Student: The target is the acyl-CoA thioesterase YciA from Paraburkholderia, possibly just one domain of it. What kind of site does it offer?

Tutor: An exposed strand edge, flanked by helical surface on one side and by sheet and a charged loop on the other. All structures and outcomes here are computed, not measured.

Student: The target sequence is: MPADTNPYGDIFGGWLVSQMDLAASAFASRHSGGRTVTAAIDAISFLRPVRVGDEVSVYASLLSVGRTSMSIAVEAWQRDRNSEDTQPVTKAKFTFVALDETGRPRPVQFQ

The starting minibinder, our first baseline, is: MKKYILVVPVYFEGEGEKLKRLRNEELELIAYYYDEDDGVYVVVFETDNPNPEKLNRILEEAIKQ

Modelled complex:
């Protein structure tokens, strides 16, 4: 479901999802032995609004490895240098497919 | 041992430079660059620490210096 339809100063959901994709892509390419592509994003939960100018940290970790794919958990957490609370703001599951040099799926060599 | 990737976009170059120079046993820097499309400096770490709250404190302390 689309999650970035707030028109009035709240963070662009697209921007946040792009940061989450960056983290998941870095995990996938670093640990799969090569080139990967995002195949799916699902199970997105927008837990708290994030506004333009808010700072976030994005954490990516492995959920599972299939033959040619990886499922990666991604969490965005708000960083707040002036308050006591660091809270998760969005969670999602990203699926990546490992690709060979011809662009076809290849087995994941998890490293 | 479980590995995590931590991506920290920051809006100010000074903050990015502080994170790039951070030396902490919990965090290994693996990339630093400017993302023109989003207007942010992106710092990428790898860590085996599963605790976002602890990692965020380390990041904030580094930025405050």
């Amino acid at each position: 479901m689309p999650a970035d339809t707030n028109p009035y100063g709240d963070i662009f959901g697209g921007w946040l999802v792009s940061q989450m994709d960056l983290a998941a892509s870095a995990f996938a390419s670093r640990h799969s032995g090569g080139r990967t592509v995002t195949a799916a994003i699902d199970a997105i939960s927008f837990l708290r609004p994030v506004r333009v100018g808010d700072e976030v940290s994005v954490y990516a970790s492995l959920l599972s490895v299939g033959r040619t794919s990886m499922s990666i958990a991604v969490e965005a957490w708000q960083r707040d240098r002036n308050s006591e609370d660091t809270q998760p703001v969005t969670k999602a599951k990203f699926t990546f497919v490992a690709l060979d040099e011809t662009g076809r799926p290849r087995p994941v060599q998890f490293q | 041992m479980k590995k995590y990737i931590l991506v920290v976009p920051v809006y100010f170059e000074g903050e990015g430079e502080k994170l790039k120079r951070l030396r902490n046993e919990e965090l290994e820097l693996i990339a630093y660059y400017y993302d023109e499309d989003d207007g942010v400096y992106v710092v990428v770490f790898e860590t085996d620490n599963p605790n976002p709250e602890k990692l965020n404190r380390i990041l904030e302390e580094a930025i405050k210096q």

How do they meet?

Tutor: Binder I5 and V7 pair with the target's backbone at A60 and V58, while the binder's second helix lies across target Y59, W77 and R79.

Student: What happens with the binder edits P52G and E60N?

Tutor: They are predicted to be harmful. Glycine gives up proline's contacts with target Y59 and W77, while N60 loses the salt bridge to target R79 and only grazes R81. The binder also shifts, and either edit could be responsible.

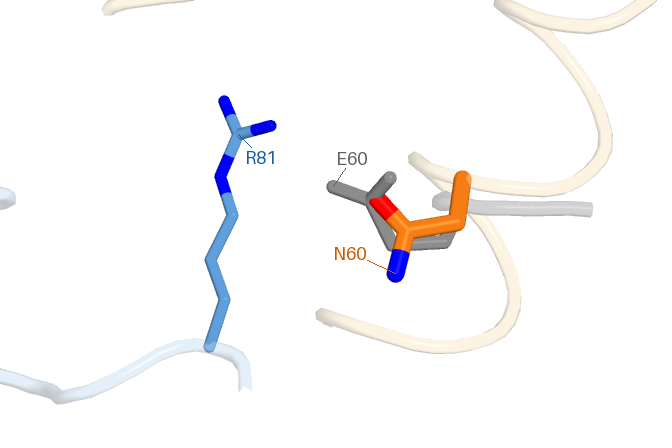
E60N near target R81, with the old binder overlaid on the new pose, the old side chain gray, the new one orange and target residues blue. In every panel, a dashed line is a polar contact in that particular model; the text follows the consensus of the predictions, so the two can differ.

Student: And V40Q?

Tutor: It is expected to enhance affinity. Valine, on the binder's third strand, has no lasting target contact, whereas glutamine hydrogen-bonds to target W15 and Q19. Its longer, polar side chain probably supplies the reach and chemistry they need. This becomes the baseline.

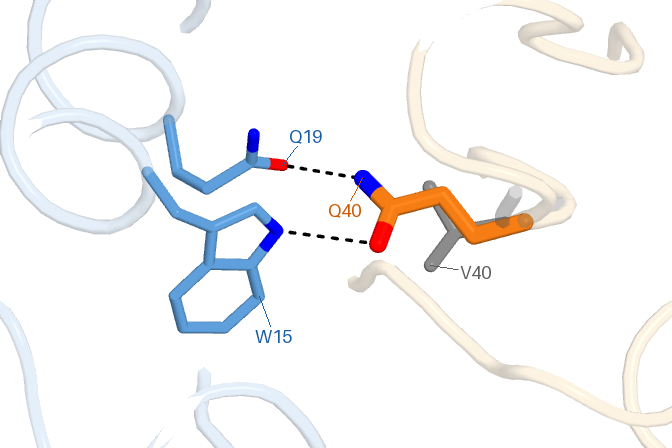
V40Q with target W15 and Q19.

Student: What about L55Y with K64E?

Tutor: A large predicted loss, with no reliable placement of the binder. In the baseline's second helix, L55 rests against target Y59 and K64 hydrogen-bonds to the backbone of target R81. Added bulk or reversed charge could disrupt these contacts.

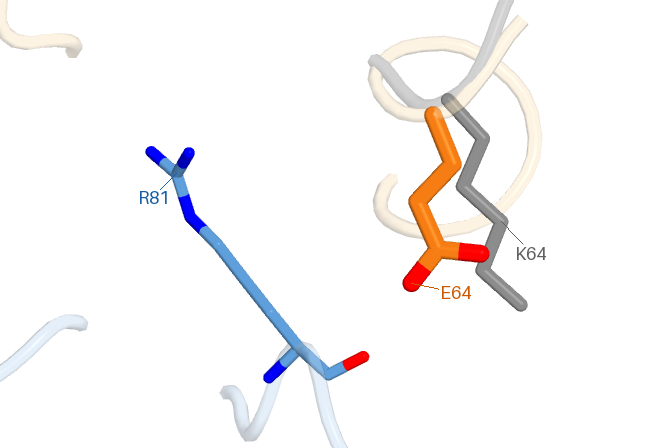
K64E with target R81.

Student: How does N56D fare?

Tutor: It is predicted to be very harmful, leaving the binding arrangement uncertain. N56 hydrogen-bonds to target S57 and Y59 and touches R79 and T86. Aspartate is similar in size but charged and unable to donate side-chain hydrogen bonds, which may matter here.

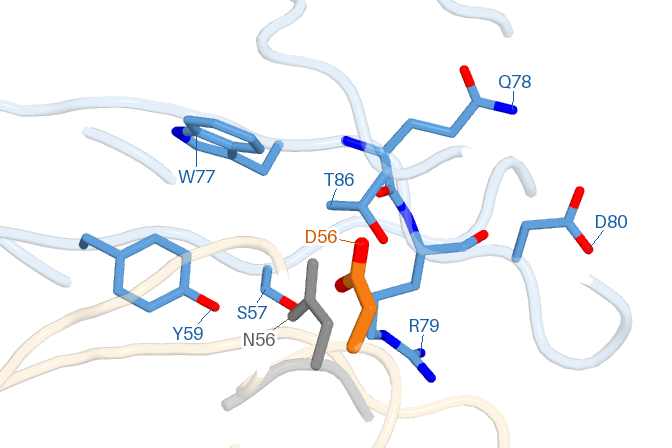
N56D overlaid on the earlier design's pose, with target residues including S57, Y59, R79 and T86.

Student: And V42I, on the third strand?

Tutor: That is expected to reduce affinity sharply. Valine just brushes target L22, and isoleucine brushes both L22 and Q19. These contacts don't explain so large an effect.

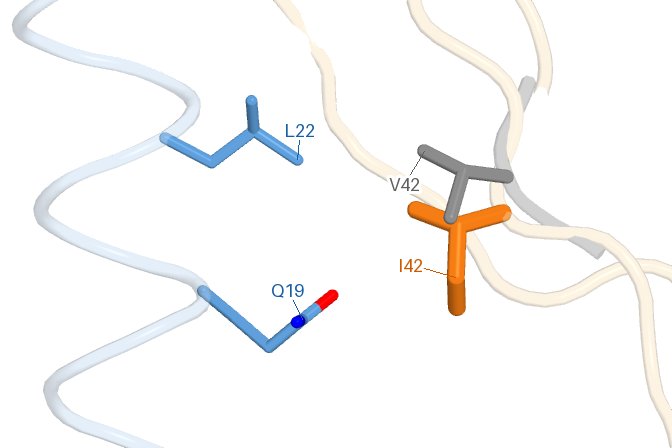
V42I with target Q19 and L22.

Student: What do I5Y and L6Y do together?

Tutor: They bring a large predicted loss, and no dependable complex emerges. Both lie on the pairing strand, where I5 meets target A23, A26 and F27, and L6 meets S57 and Y59. One or both rings may be too bulky for the strands to pair.

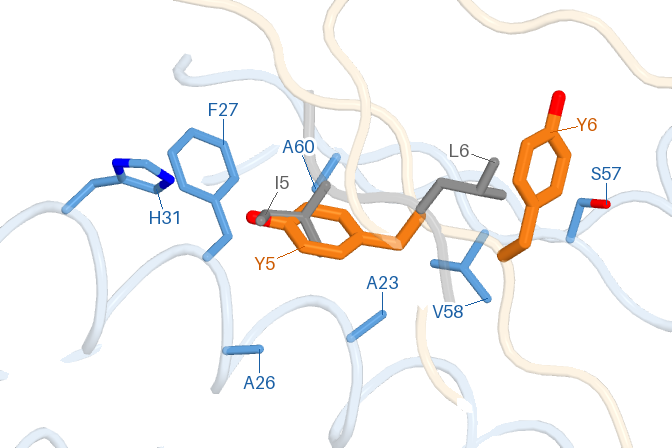
I5Y and L6Y with target residues including A23, F27, S57 and A60.

Student: What about D38Y with E60Q?

Tutor: The pair is predicted to be helpful. In a binder loop, Y38 keeps aspartate's contact with target W15 but drops its hydrogen bond to Q19. Q60 replaces the salt bridge to target R79 with a hydrogen bond. An aromatic partner may suit W15, and a neutral amide may sit better near acidic target E55, but their shares can't be separated. Both enter the baseline.

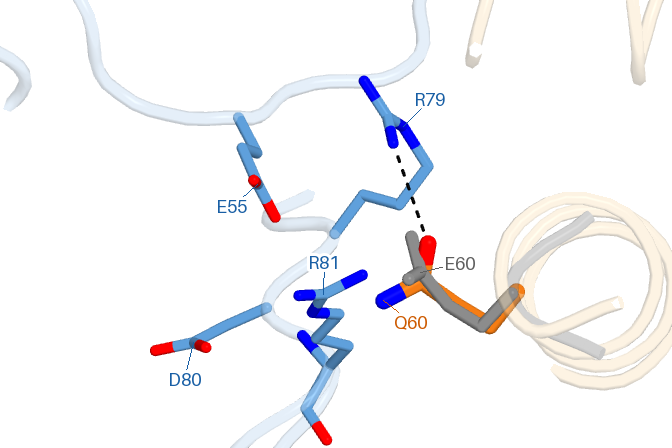
E60Q with target E55, R79, D80 and R81.

Student: And L6F?

Tutor: A predicted loss. Leucine touches target S57 and Y59, while phenylalanine retains only Y59. The rigid ring may fit less well beside the paired strands.

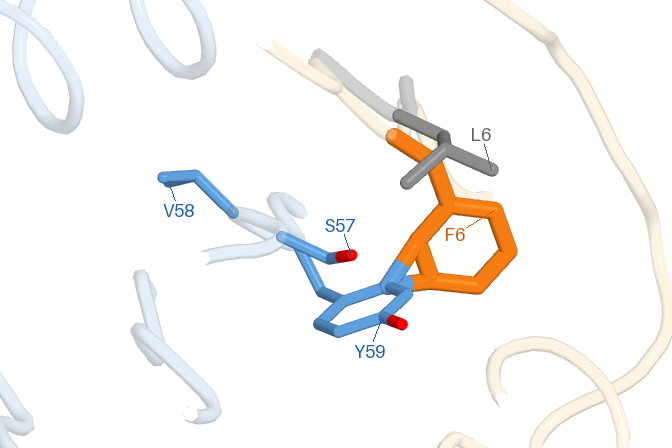
L6F with target S57, V58 and Y59.

Student: How about P52F with N56D?

Tutor: This variant is expected to reduce affinity greatly. F52 preserves proline's contacts with target Y59 and W77. D56 gains a salt bridge to target R79 but loses the S57 hydrogen bond and the T86 contact. Given its earlier result alone, N56D is the likelier cause.

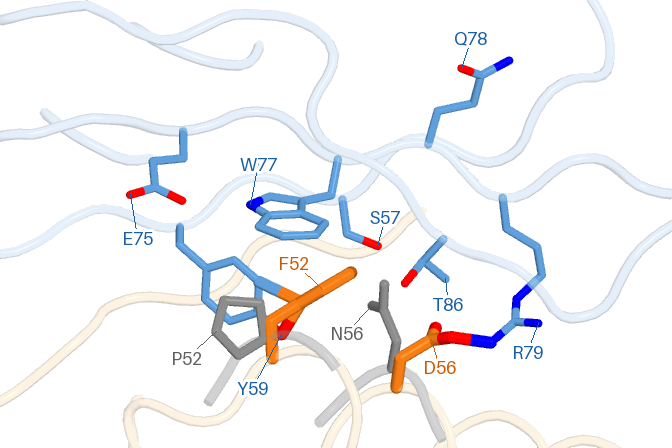
N56D and P52F with target residues including S57, Y59, W77 and R79.

Student: And P52F with K64R?

Tutor: A predicted gain. F52 keeps the backbone hydrogen bond to target Y59 and touches E75 as well as Y59 and W77. K64 has no persistent contact in the baseline, whereas R64 hydrogen-bonds to the backbone of target D80, R81 and S83. A broad ring plausibly suits the aromatic patch, and arginine's several donors the loop. Either could contribute, and the baseline takes both.

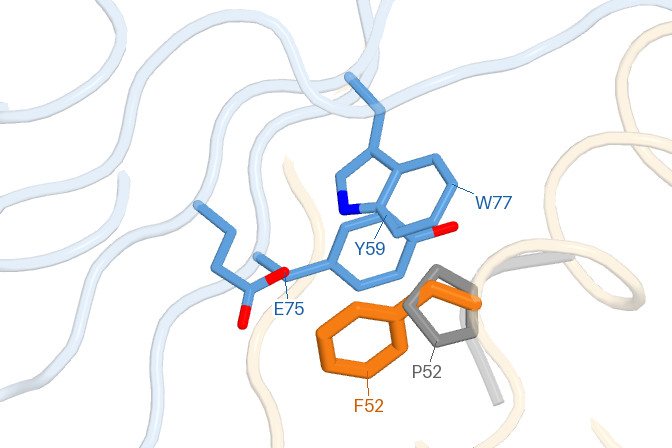
P52F with target Y59, E75 and W77.

Student: What does V42I do on this baseline?

Tutor: Again it is predicted to be very harmful, although isoleucine touches target L22 more fully than valine does. The extra methyl group might disturb the binder's own packing, but the contacts leave the cause open.

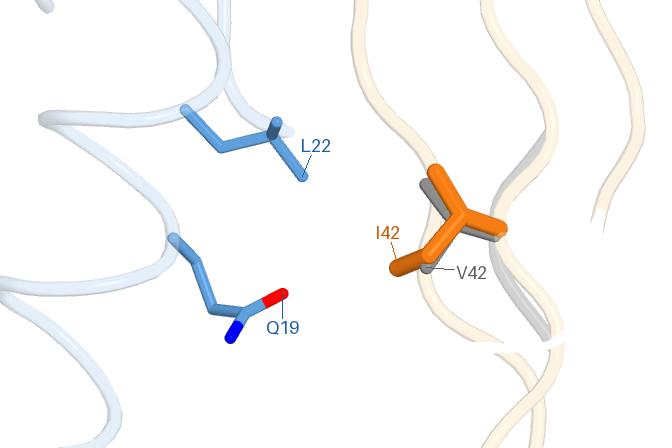
V42I beside target Q19 and L22.

Student: What about L6I with Q60Y?

Tutor: They are predicted to be harmless, with no clear gain, so the baseline stays. I6 keeps target Y59 but loses S57. Y60 lies against target S83 and E84, giving up glutamine's hydrogen bonds to the loop's backbone. Those contacts may be dispensable, or offset by new ones, such as a salt bridge from binder R64 to target E55.

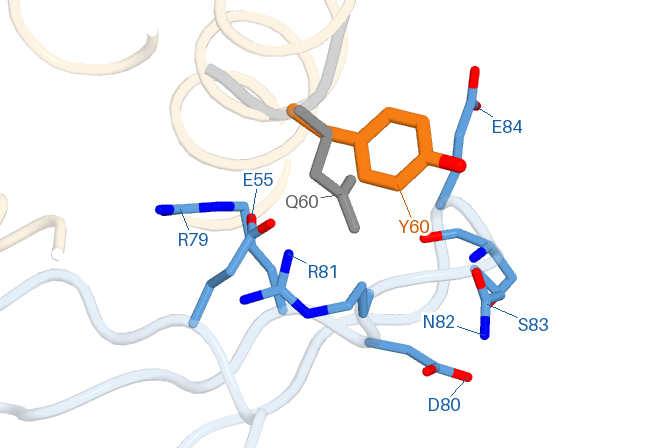
Q60Y with target residues including R79, D80, S83 and E84.

Student: And Q40R?

Tutor: It is expected to reduce affinity. The hydrogen bonds to target W15 and Q19 disappear, and arginine finds no stable partner. Length alone seems insufficient, and the neutral amide, which both donates and accepts hydrogen bonds, appears to fit better.

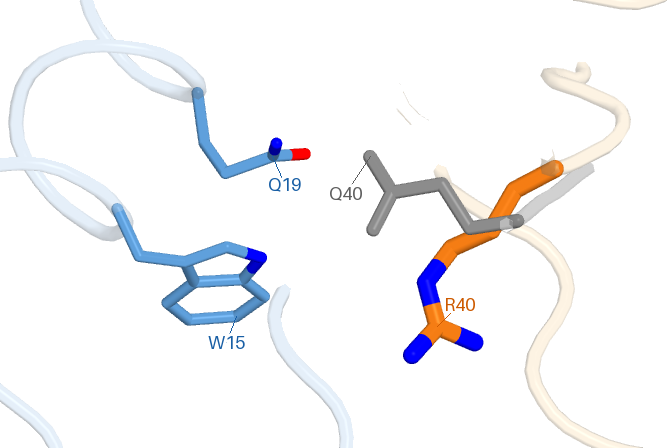
Q40R with target W15 and Q19.

Student: How do K2R and V7E fare?

Tutor: Together they give a predicted loss. K2 only skims target F27 and H31, while R2 makes a backbone hydrogen bond with H31. E7 keeps valine's strand pairing but puts a charge against nonpolar target L22 and A23. That is a plausible cost, though the edit isn't isolated.

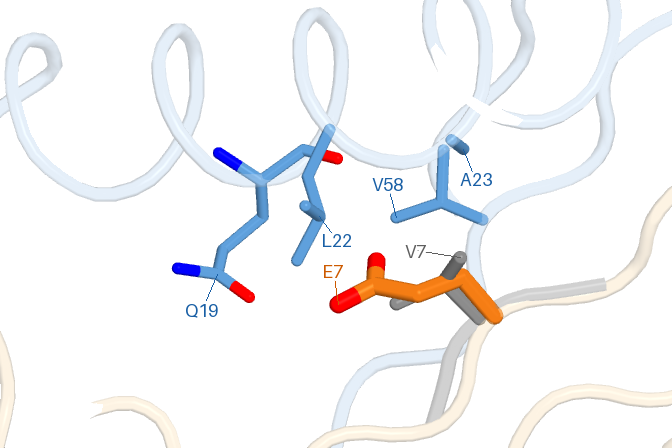
V7E with target Q19, L22, A23 and V58.

Student: What about L6M with L55I?

Tutor: They are predicted to be strongly harmful. M6 retains target Y59 but loses S57, I55 loses leucine's hold on Y59, and the binder shifts. Isoleucine branches close to the backbone and may suit this helix less, but either edit could be at fault.

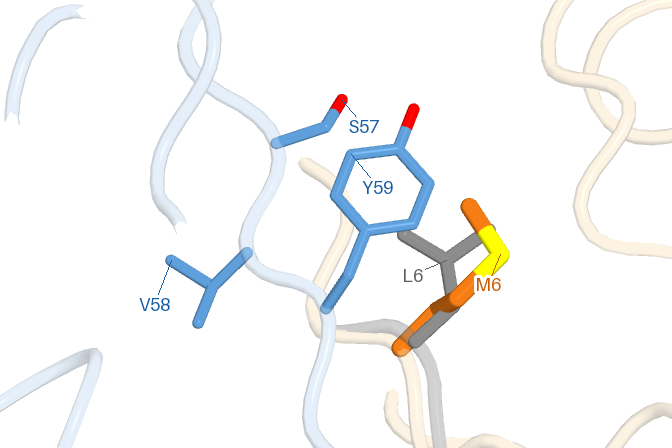
L6M with target S57, V58 and Y59.

Student: And K2E with F52P?

Tutor: The combination is expected to reduce affinity. E2 loses lysine's faint contacts with target F27 and H31. P52 still touches target Y59 and W77 but loses the E75 contact and the backbone hydrogen bond to Y59. This fits a preference for phenylalanine, though K2E may contribute.

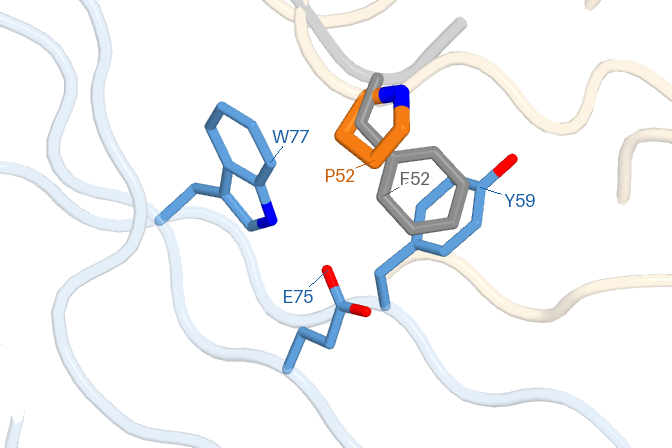
F52P with target Y59, E75 and W77.

Student: Which design comes out best overall?

Tutor: The one carrying D38Y, V40Q, P52F, E60Q and K64R, a large predicted gain over the start, with a confidently modelled interface.

Its sequence is: MKKYILVVPVYFEGEGEKLKRLRNEELELIAYYYDEDYGQYVVVFETDNPNFEKLNRILQEAIRQ

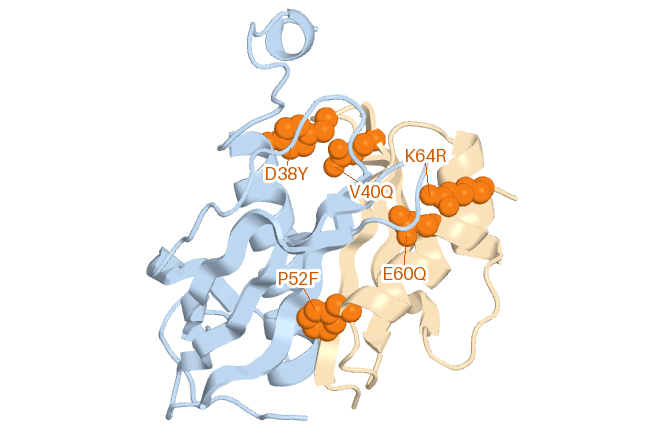
The final complex, with the target pale blue, the binder pale orange and side chains that differ from the start as orange spheres.

Student: So what does this target want from a binder?

Tutor: The predictions favor a pairing strand with nonpolar, nonaromatic side chains at binder positions 5 to 7, aligned with target V58 and A60. They favor neutral amides at 40, for target W15 and Q19, and at 56, for S57, Y59 and T86, along with leucine at 55 against Y59.

With support only from paired edits, they also favor aromatics at binder 38 and 52, facing target W15 and the Y59/W77 patch, and glutamine at 60 and arginine at 64 for the charged loop. Position 60 appears to tolerate tyrosine too.

The clearest things to avoid in the binder are aspartate at 56, isoleucine in place of valine at 42, arginine at 40 and phenylalanine at 6. A charge at 7 and replacements for L55 also look risky.